# Substitutions in a nanobody against a Streptomyces glyoxalase-family protein

The target was a glyoxalase/bleomycin resistance protein/dioxygenase from Streptomyces.

Target sequence: MARMETNRADDIGGGCGADEEVIPVLRVADAAVAVAWYARLGFVQQWEHRFEPGLPVFTEVARGRVRLFLSEHMGDARPDTLVHLRVTDLDAVAAEFGAEPEEQPWGRETELRDPDGNRLRVGSVDG

Starting nanobody (VHH), numbered sequentially along the chain: DVQLVESGGGLVQAGGSLRLSCAASGFTFSDYAMYWGRQAPGKGREWVSGIDDDGSDIAYASSVKGRFTISRDNAKNTLYLQMNNLKPEDTALYYCVKATYVGYGRDTPPRYNYYWGQGTQVTVSS

This is the structural model for those sequences.
């Protein structure tokens, strides 16, 4: 038995940095098409913003605590951006996309390309 | 101050071609993505095409893809739009557009300032 008890509910693992995050911005040509593609990965669109009618869209998709920005603006992000994504359901993701995860020294993974050429290397969370 | 001056519009028969130009000044042109937008009679403005600062990323609205070609000459501070196989629905006032990232707040989406030229008229007769 090695259960450690603490006097504070918010100490060690939930400390500073809980508000800090990295949100990748991915270049997309058509946000609606991209949102539909990321939905196949379990992402849900949170909001979208068009700064004026007829102008490019900026939007957020999220899966749990994983957030991505998708931008139709040129100059925000470059095409062909690589992102690693760790999920709890790698086999379900692979089946959805007809992919076969490859064995790597660090675990199983598969690489997916979104409609705009952004690459997602999808692997399992350790657990 | 940003200045964007479009030229090359005109009256053309359906199936014809036009080449638009945009002379840019008041900023370092080669540092910025540029766009063409348009506004048809009785309609709102819409984007047509965009090109990154070095020309490595290019996109088109689905309605013009395969017919229009955006390009830029950074040595001449000039943006171009080659329009081929023109259709009556392409009739619009065409604008050169610069979008400048301004930033964002914690609870707001990223913001952009858009600088629009005066436009050049394209009229496509059936």
């Amino acid at each position: 038995m090695a259960r450690m008890e603490t006097n504070r509910a918010d100490d060690i693992g939930g400390g500073c940095g809980a508000d800090e995050e990295v949100i990748p911005v991915l270049r997309v040509a058509d946000a609606a098409v991209a949102v539909a593609w990321y939905a196949r990965l379990g992402f849900v669109q949170q909001w979208e913003h068009r700064f004026e009618p007829g102008l490019p869209v900026f939007t957020e998709v999220a899966r749990g605590r994983v957030r991505l920005f998708l931008s139709e603006h040129m100059g925000d992000a470059r095409p062909d951006t690589l992102v690693h994504l760790r999920v709890t359901d790698l086999d379900a993701v692979a089946a959805e996309f007809g992919a076969e995860p490859e064995e790597q020294p660090w675990g199983r993974e598969t690489e997916l390309r979104d409609p705009d050429g952004n690459r997602l290397r999808v692997g399992s969370v350790d657990g | 101050d940003v200045q964007l001056v479009e030229s090359g519009g005109g009256l053309v028969q359906a199936g014809g071609s036009l080449r638009l130009s945009c002379a840019a000044s008041g900023f370092t042109f080669s540092d910025y993505a540029m766009y063409w937008g348009r506004q048809a009679p009785g309609k709102g403005r819409e984007w047509v095409s965009g090109i990154d600062d070095d020309g490595s990323d290019i996109a088109y609205a689905s309605s013009v893809k395969g017919r229009f070609t955006i390009s830029r000459d950074n040595a001449k501070n000039t943006l171009y739009l080659q329009m081929n196989n023109l259709k009556p629905e392409d009739t619009a006032l065409y604008y050169c557009v610069k979008a400048t990232y301004v930033g964002y707040g914690r609870d707001t989406p990223p913001r952009y300032n858009y600088y629009w030229g005066q436009g050049t008229q394209v009229t496509v007769s059936s």

All structures and binding outcomes described here were computational predictions, and none was measured experimentally.

## Mutant 1: p.Pro109Leu + p.Tyr112Val

With p.Pro109Leu + p.Tyr112Val in CDR3, predicted binding was essentially unchanged. Leu109 lost the proline's contacts with target Trp47 and His49. Val112 kept target Phe51 and His73 and added Phe58, but could not replace the tyrosine's hydrogen bond to target Asp76. Binder Tyr101 now lay against that aspartate, so gains and losses may have balanced. The starting design remained the parent sequence.

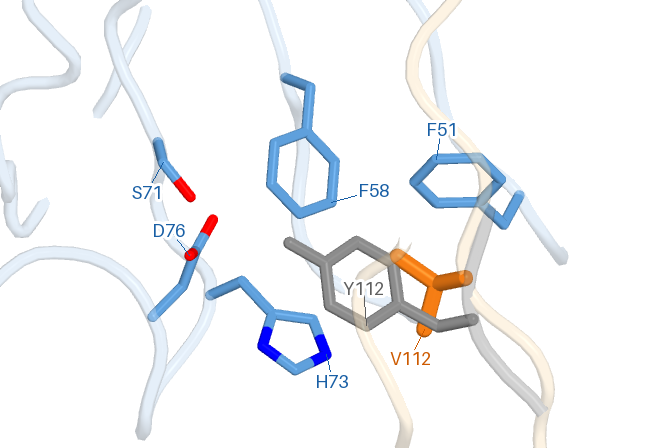
Close-up of p.Tyr112Val, with the old side chain in gray, the new one in orange, and target Phe51, Phe58, Ser71, His73 and Asp76 in blue. Here and below, any dashes link polar atoms that lie close in one sampled model; only those that persist from model to model count as bonds in the text.

## Mutant 2: p.Gly103Ser + p.Tyr112His

Predicted affinity increased with p.Gly103Ser + p.Tyr112His. His112, a smaller ring that can still hydrogen-bond, preserved the bond to target Asp76 and the contact with His73 while exchanging Phe51 for Phe58. Binder Tyr101, Pro110 and Arg111 picked up target Phe58, Phe69 and His49, respectively, and binder Pro109 left His49.

Position 103 had no lasting contact before or after, which made histidine the likelier contributor, although it was not tested alone. Both substitutions entered the parent sequence.

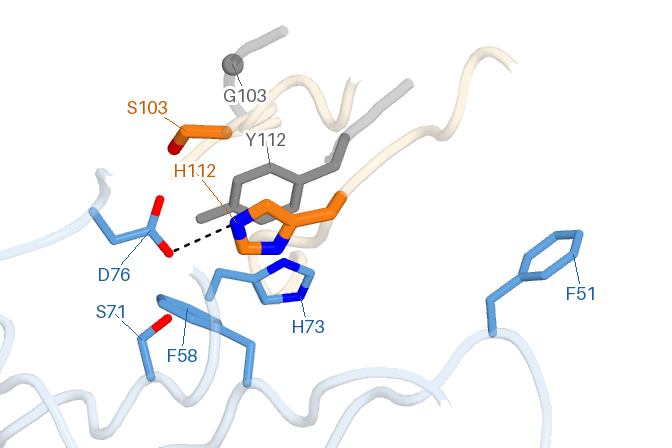
Close-up of p.Gly103Ser + p.Tyr112His with target Phe51, Phe58, Ser71, His73 and Asp76.

## Mutant 3: p.Pro109Ile

The substitution p.Pro109Ile left predicted binding about the same. Isoleucine rested against target Trp47 as proline had, suggesting that this nonpolar contact did not require the proline ring. The parent sequence kept Pro109.

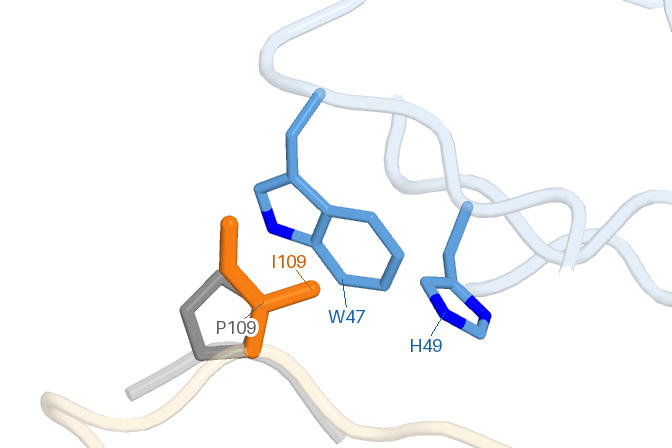
Close-up of p.Pro109Ile with target Trp47 and His49.

## Mutant 4: p.Asp52Ala + p.Asp54Ser + p.Arg111Leu

The combination p.Asp52Ala + p.Asp54Ser + p.Arg111Leu was computed to be unfavorable. In the parent sequence, both CDR2 aspartates formed salt bridges with target Arg78, and binder Arg111 touched target His49. Removing two negative charges beside the target arginine was a plausible cost, but the mutant could not be placed reliably and no substitution was isolated. None was retained.

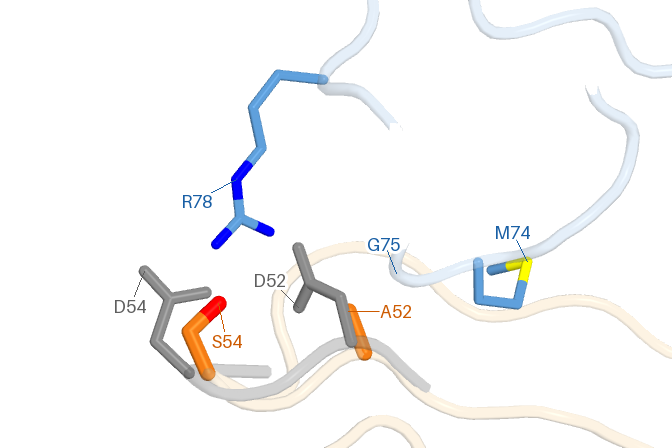
Close-up of p.Asp52Ala + p.Asp54Ser with target Met74, Gly75 and Arg78.

## Mutant 5: p.Tyr101Pro

Predicted affinity hardly changed with p.Tyr101Pro in CDR3. The tyrosine had leaned on target Phe58, whereas proline only grazed target Asp76. The aromatic contact therefore appeared dispensable, perhaps because binder His112 also covered Phe58. The parent sequence stayed as it was.

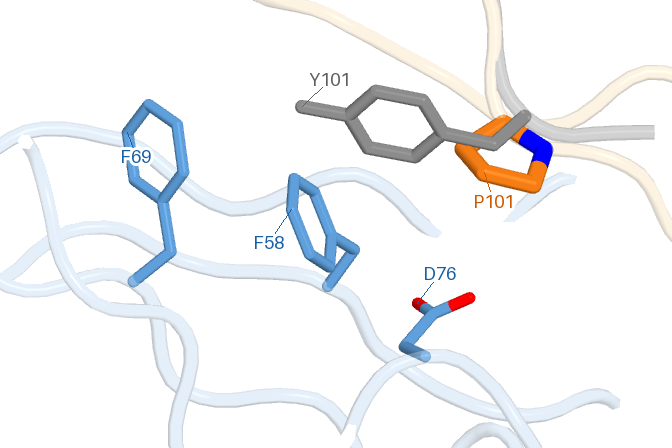
Close-up of p.Tyr101Pro with target Phe58, Phe69 and Asp76.

## Mutant 6: p.Pro109Asp + p.Arg111Asp

Predicted binding was reduced by p.Pro109Asp + p.Arg111Asp. The original residues had met target Trp47 and His49, respectively, but neither aspartate held a contact. The nanobody shifted: its Tyr101 left target Phe58, and its Pro110 left target Trp47 and Phe58. Binder Val102 instead reached target Phe58 and His73, and binder Tyr104 reached target Trp47.

Carboxylates are costly to remove from water and probably suited this aromatic surface poorly. The pair was discarded.

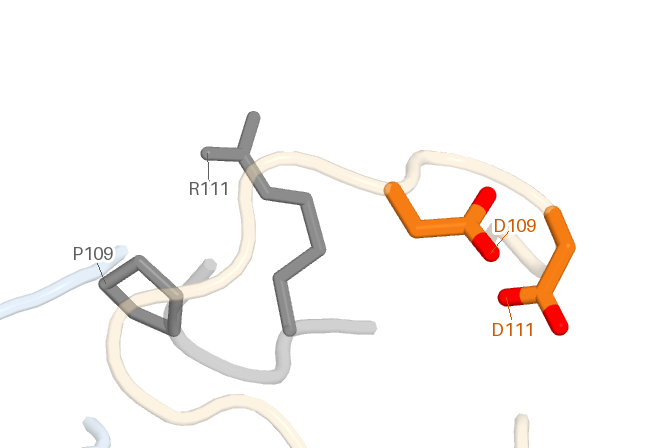
Close-up of p.Pro109Asp + p.Arg111Asp, with the old binder laid onto the new pose and no target residue near enough to draw.

## Mutant 7: p.Ala59Val + p.Pro109Met

With p.Ala59Val + p.Pro109Met, predicted affinity decreased. Ala59 in CDR2 had lightly touched target Arg27 and Met74, while binder Pro109 lay against target Trp47. Valine could have crowded its site, or methionine could have loosened CDR3, but without a dependable model of the complex the cause remained open. Neither was kept.

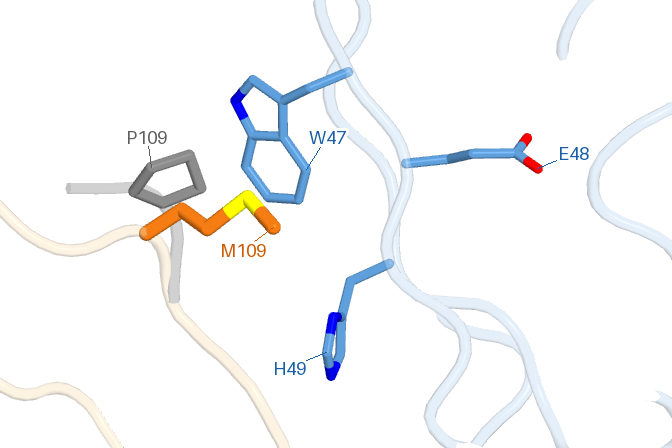
Close-up of p.Pro109Met with target Trp47, Glu48 and His49.

## Mutant 8: p.Tyr114Lys

The single CDR3 substitution p.Tyr114Lys was computed to be strongly unfavorable. Tyrosine had packed against target Phe51 and hydrogen-bonded to target His73. No reliable binding arrangement emerged for the mutant, but a flexible, charged lysine was presumably a poor replacement for a flat ring beside phenylalanine. Tyr114 was retained.

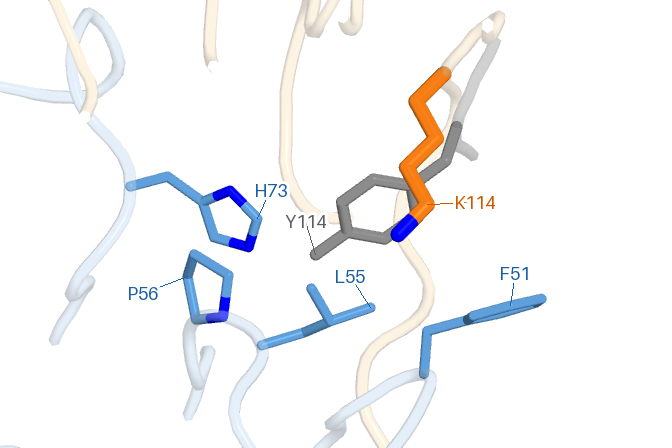
Close-up of p.Tyr114Lys, laid onto the earlier design's pose, with target Phe51, Leu55, Pro56 and His73.

## Mutant 9: p.Ala99Ile

Predicted binding was improved by p.Ala99Ile in CDR3. Alanine had scarcely reached target His73, whereas isoleucine packed against it, suggesting that the larger nonpolar side chain filled spare room. Binder Glu46 also gained contact with target Gly54, and binder Tyr114 with target Pro56. Ile99 joined the parent sequence.

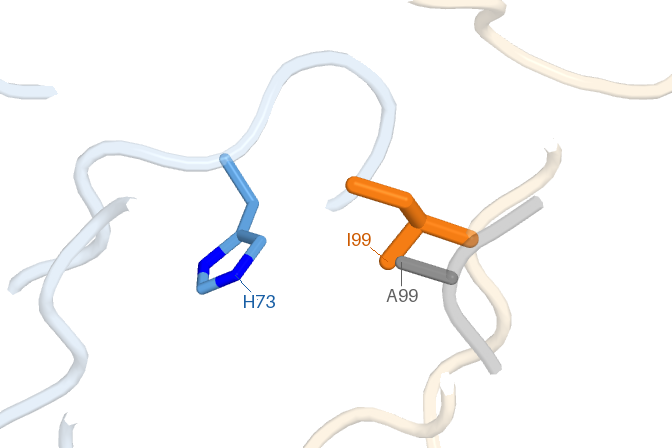
Close-up of p.Ala99Ile with target His73.

## Mutant 10: p.Pro110Gly + p.His112Tyr

Predicted affinity decreased sharply with p.Pro110Gly + p.His112Tyr. Pro110 had sat against target Phe58 and Phe69, but glycine merely brushed target His49. Tyr112 reproduced the histidine's contacts, including its hydrogen bond to target Asp76, while binder Glu46 lost target Gly54.

Losing the proline's packing and rigidity seemed the likelier cause, although the return to tyrosine could also have contributed. Both substitutions were dropped.

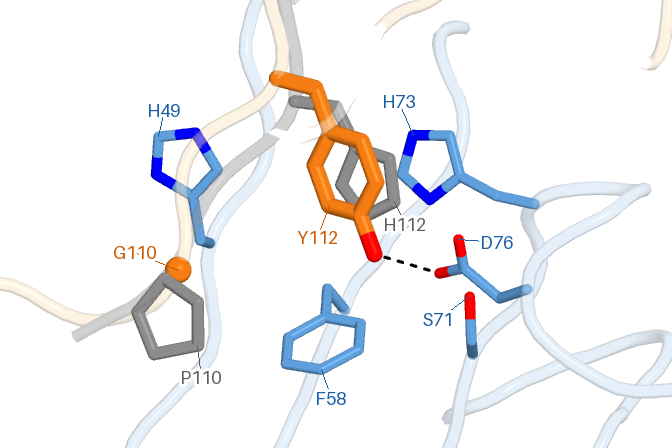
Close-up of p.Pro110Gly + p.His112Tyr, with the old binder laid onto the new pose, showing target His49, Phe58, Ser71, His73 and Asp76.

## Mutant 11: p.Tyr101Phe + p.Tyr114Trp

The pair p.Tyr101Phe + p.Tyr114Trp was computed to be roughly neutral. Phe101 stayed against target Phe58. Trp114 retained target Phe51, Leu55 and Pro56, and packed against His73 instead of hydrogen-bonding to it. Binder Ile99 lost target His73, and target Gly54 lost both its contact with binder Glu46 and its backbone hydrogen bond to binder Trp47. The larger ring may have offset those losses, but the parent sequence was not replaced.

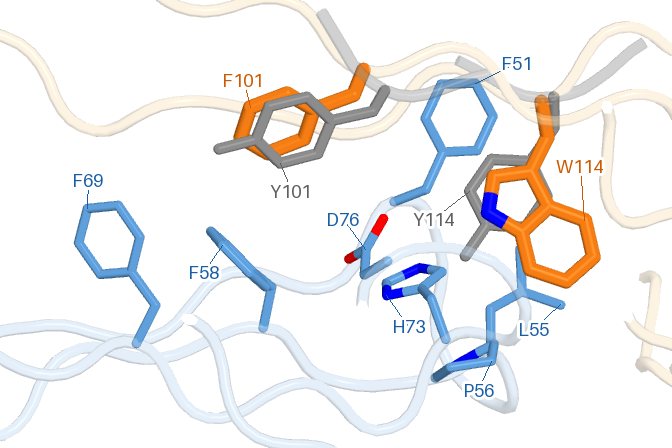
Close-up of p.Tyr101Phe + p.Tyr114Trp with target Phe51, Leu55, Pro56, Phe58, Phe69, His73 and Asp76.

## Mutant 12: p.Thr100Asp + p.Tyr101Pro + p.Thr108Asn

Together, p.Thr100Asp + p.Tyr101Pro + p.Thr108Asn were computed to be favorable. Neither CDR3 threonine had engaged the target steadily, nor did Asn108, and Asp100 only skimmed target Asp76. Pro101 exchanged the tyrosine's contact with target Phe58 for slight ones with Gly75 and Asp76.

As the nanobody repositioned, its Val102 packed against target Phe58 and Asp76 and formed a backbone hydrogen bond to the latter. Binder His112 stopped packing against Asp76, and binder Tyr114 left target Pro56. Because Pro101 alone had been neutral in an earlier parent sequence, the gain may have come from a combined reshaping of the loop. All three were carried forward.

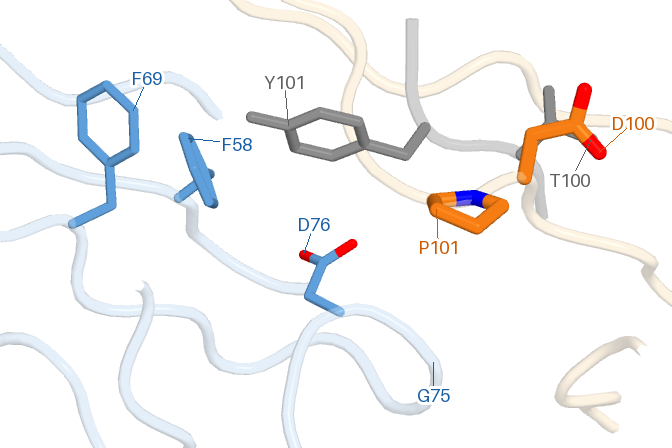
Close-up of p.Thr100Asp + p.Tyr101Pro with target Phe58, Phe69, Gly75 and Asp76.

## Mutant 13: p.Gly50Asn + p.Arg106Asn + p.Tyr114Arg

Predicted binding was greatly reduced with p.Gly50Asn + p.Arg106Asn + p.Tyr114Arg. Asn50 in CDR2 met target Met74 more fully than glycine had, and position 106 remained without a stable contact. Arg114 kept target Phe51 and gained a salt bridge to Glu52, but lost Leu55 and the hydrogen bond to His73.

In the shifted complex, binder Tyr35 traded its packing and hydrogen bond at target Met74 for contacts with Pro56 and His73, including a hydrogen bond to the latter. Binder Trp47 lost its backbone bond to target Gly54. The new salt bridge apparently could not compensate for this rearrangement, and the mutant was set aside.

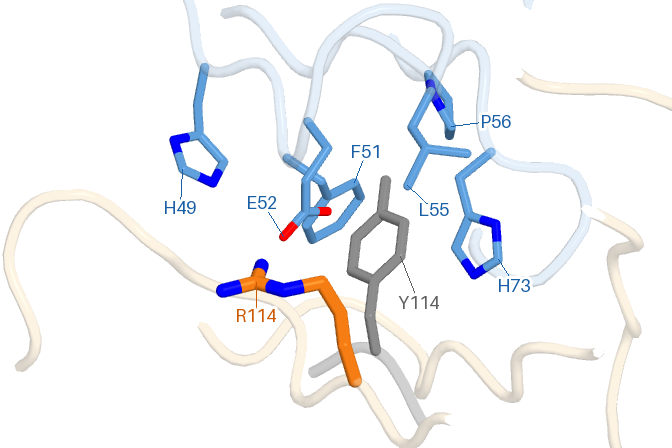
Close-up of p.Tyr114Arg with target His49, Phe51, Glu52, Leu55, Pro56 and His73.

## Mutant 14: p.Tyr35Thr + p.Tyr114Ser

Introducing p.Tyr35Thr + p.Tyr114Ser decreased predicted affinity. Tyr35 in CDR1 had packed against target Met74 and hydrogen-bonded to its backbone, while Tyr114 had engaged target Phe51, Leu55 and His73. Both replacements kept a hydroxyl but held no contact, probably because they were too short. The nanobody moved, and its His112 gained target Phe51 but lost a hydrogen bond to target His73. Both tyrosines stayed in the parent sequence.

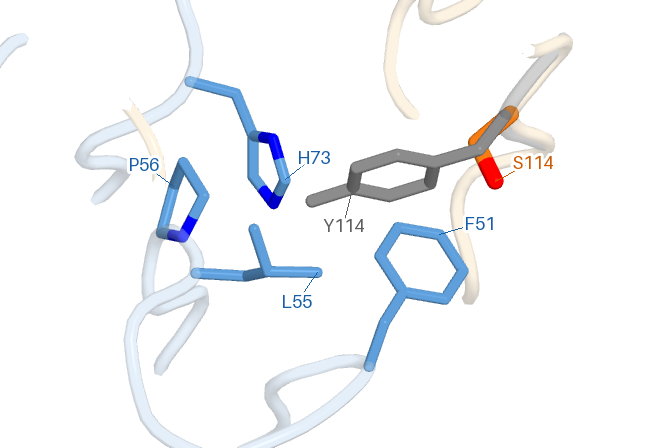
Close-up of p.Tyr114Ser with target Phe51, Leu55, Pro56 and His73.

## Mutant 15: p.Asp57Tyr

In CDR2, p.Asp57Tyr was computed to be unfavorable. Tyrosine preserved the packing against target Met74 and Pro79 but could not form the salt bridge to target Arg27. This lone substitution pointed to negative charge as the useful feature at this position. Asp57 was kept.

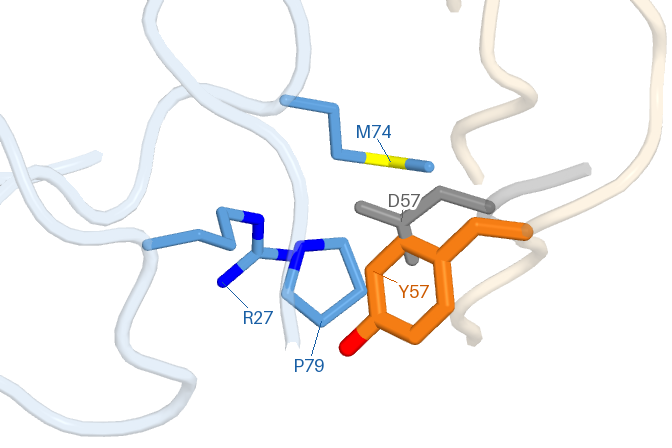
Close-up of p.Asp57Tyr with target Arg27, Met74 and Pro79.

## Mutant 16: p.Asp52Asn + p.Tyr104Asp

With p.Asp52Asn + p.Tyr104Asp, predicted binding was improved. Asn52 gave up the salt bridge to target Arg78 and settled against target Met74, as did binder Ala59. In CDR3, Asp104 lost the tyrosine's contact with target Phe69 and found no steady partner.

Binder Asp53 and Asp54 still paired with Arg78, so a third carboxylate may have been worth less than the added packing. The two effects were not separated, and both substitutions were adopted.

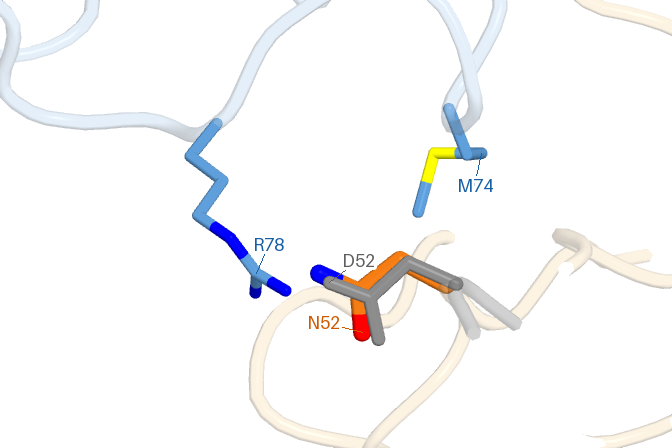
Close-up of p.Asp52Asn with target Met74 and Arg78.

## The resulting design

Mutant 16 was the best overall, with predicted binding greatly improved over the start. It carried p.Asp52Asn + p.Ala99Ile + p.Thr100Asp + p.Tyr101Pro + p.Gly103Ser + p.Tyr104Asp + p.Thr108Asn + p.Tyr112His, and its interface was modelled with confidence.

Final sequence: DVQLVESGGGLVQAGGSLRLSCAASGFTFSDYAMYWGRQAPGKGREWVSGINDDGSDIAYASSVKGRFTISRDNAKNTLYLQMNNLKPEDTALYYCVKIDPVSDGRDNPPRHNYYWGQGTQVTVSS

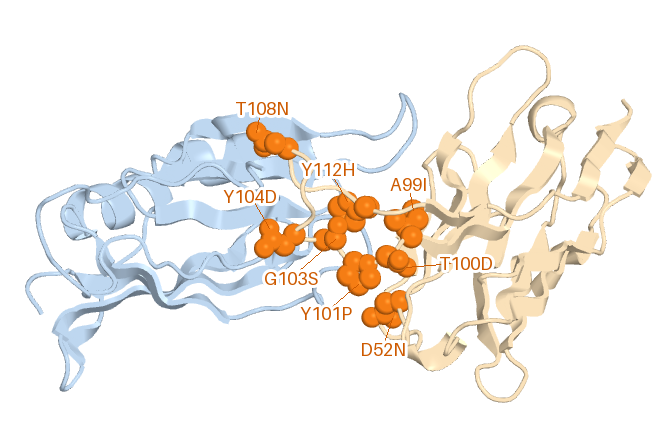
The whole final complex, with the target in pale blue, the binder in pale orange and side chains that differ from the start as orange spheres.

## What the predictions favored

Opposite the target's arginines, the predictions favored an acidic CDR2: binder Asp57 for target Arg27, and binder Asp53 and Asp54 for target Arg78. Position 52 accepted a neutral asparagine, which joined binder Ala33, Tyr35 and Ala59 around target Met74. In the binder framework, Arg45 paired with target Glu52, and Trp47 and Trp116 covered target Leu55.

The target's aromatic surface was best matched by rings and nonpolar side chains in CDR3. Binder Ile99 met target His73, binder Val102 and Pro110 met target Phe58, and binder His112 hydrogen-bonded to target His73 and Asp76. Position 114, facing target Phe51 and Leu55, appeared to need an aromatic ring: tryptophan was tolerated, whereas every mutant with lysine, arginine or serine there had reduced predicted binding.

The clearest things to avoid were lysine at binder position 114 and tyrosine in place of Asp57, each tested alone. Combined substitutions also argued, less directly, against glycine at 110, aspartates at 109 and 111, shortening Tyr35, and removing the charges at 52 and 54 together.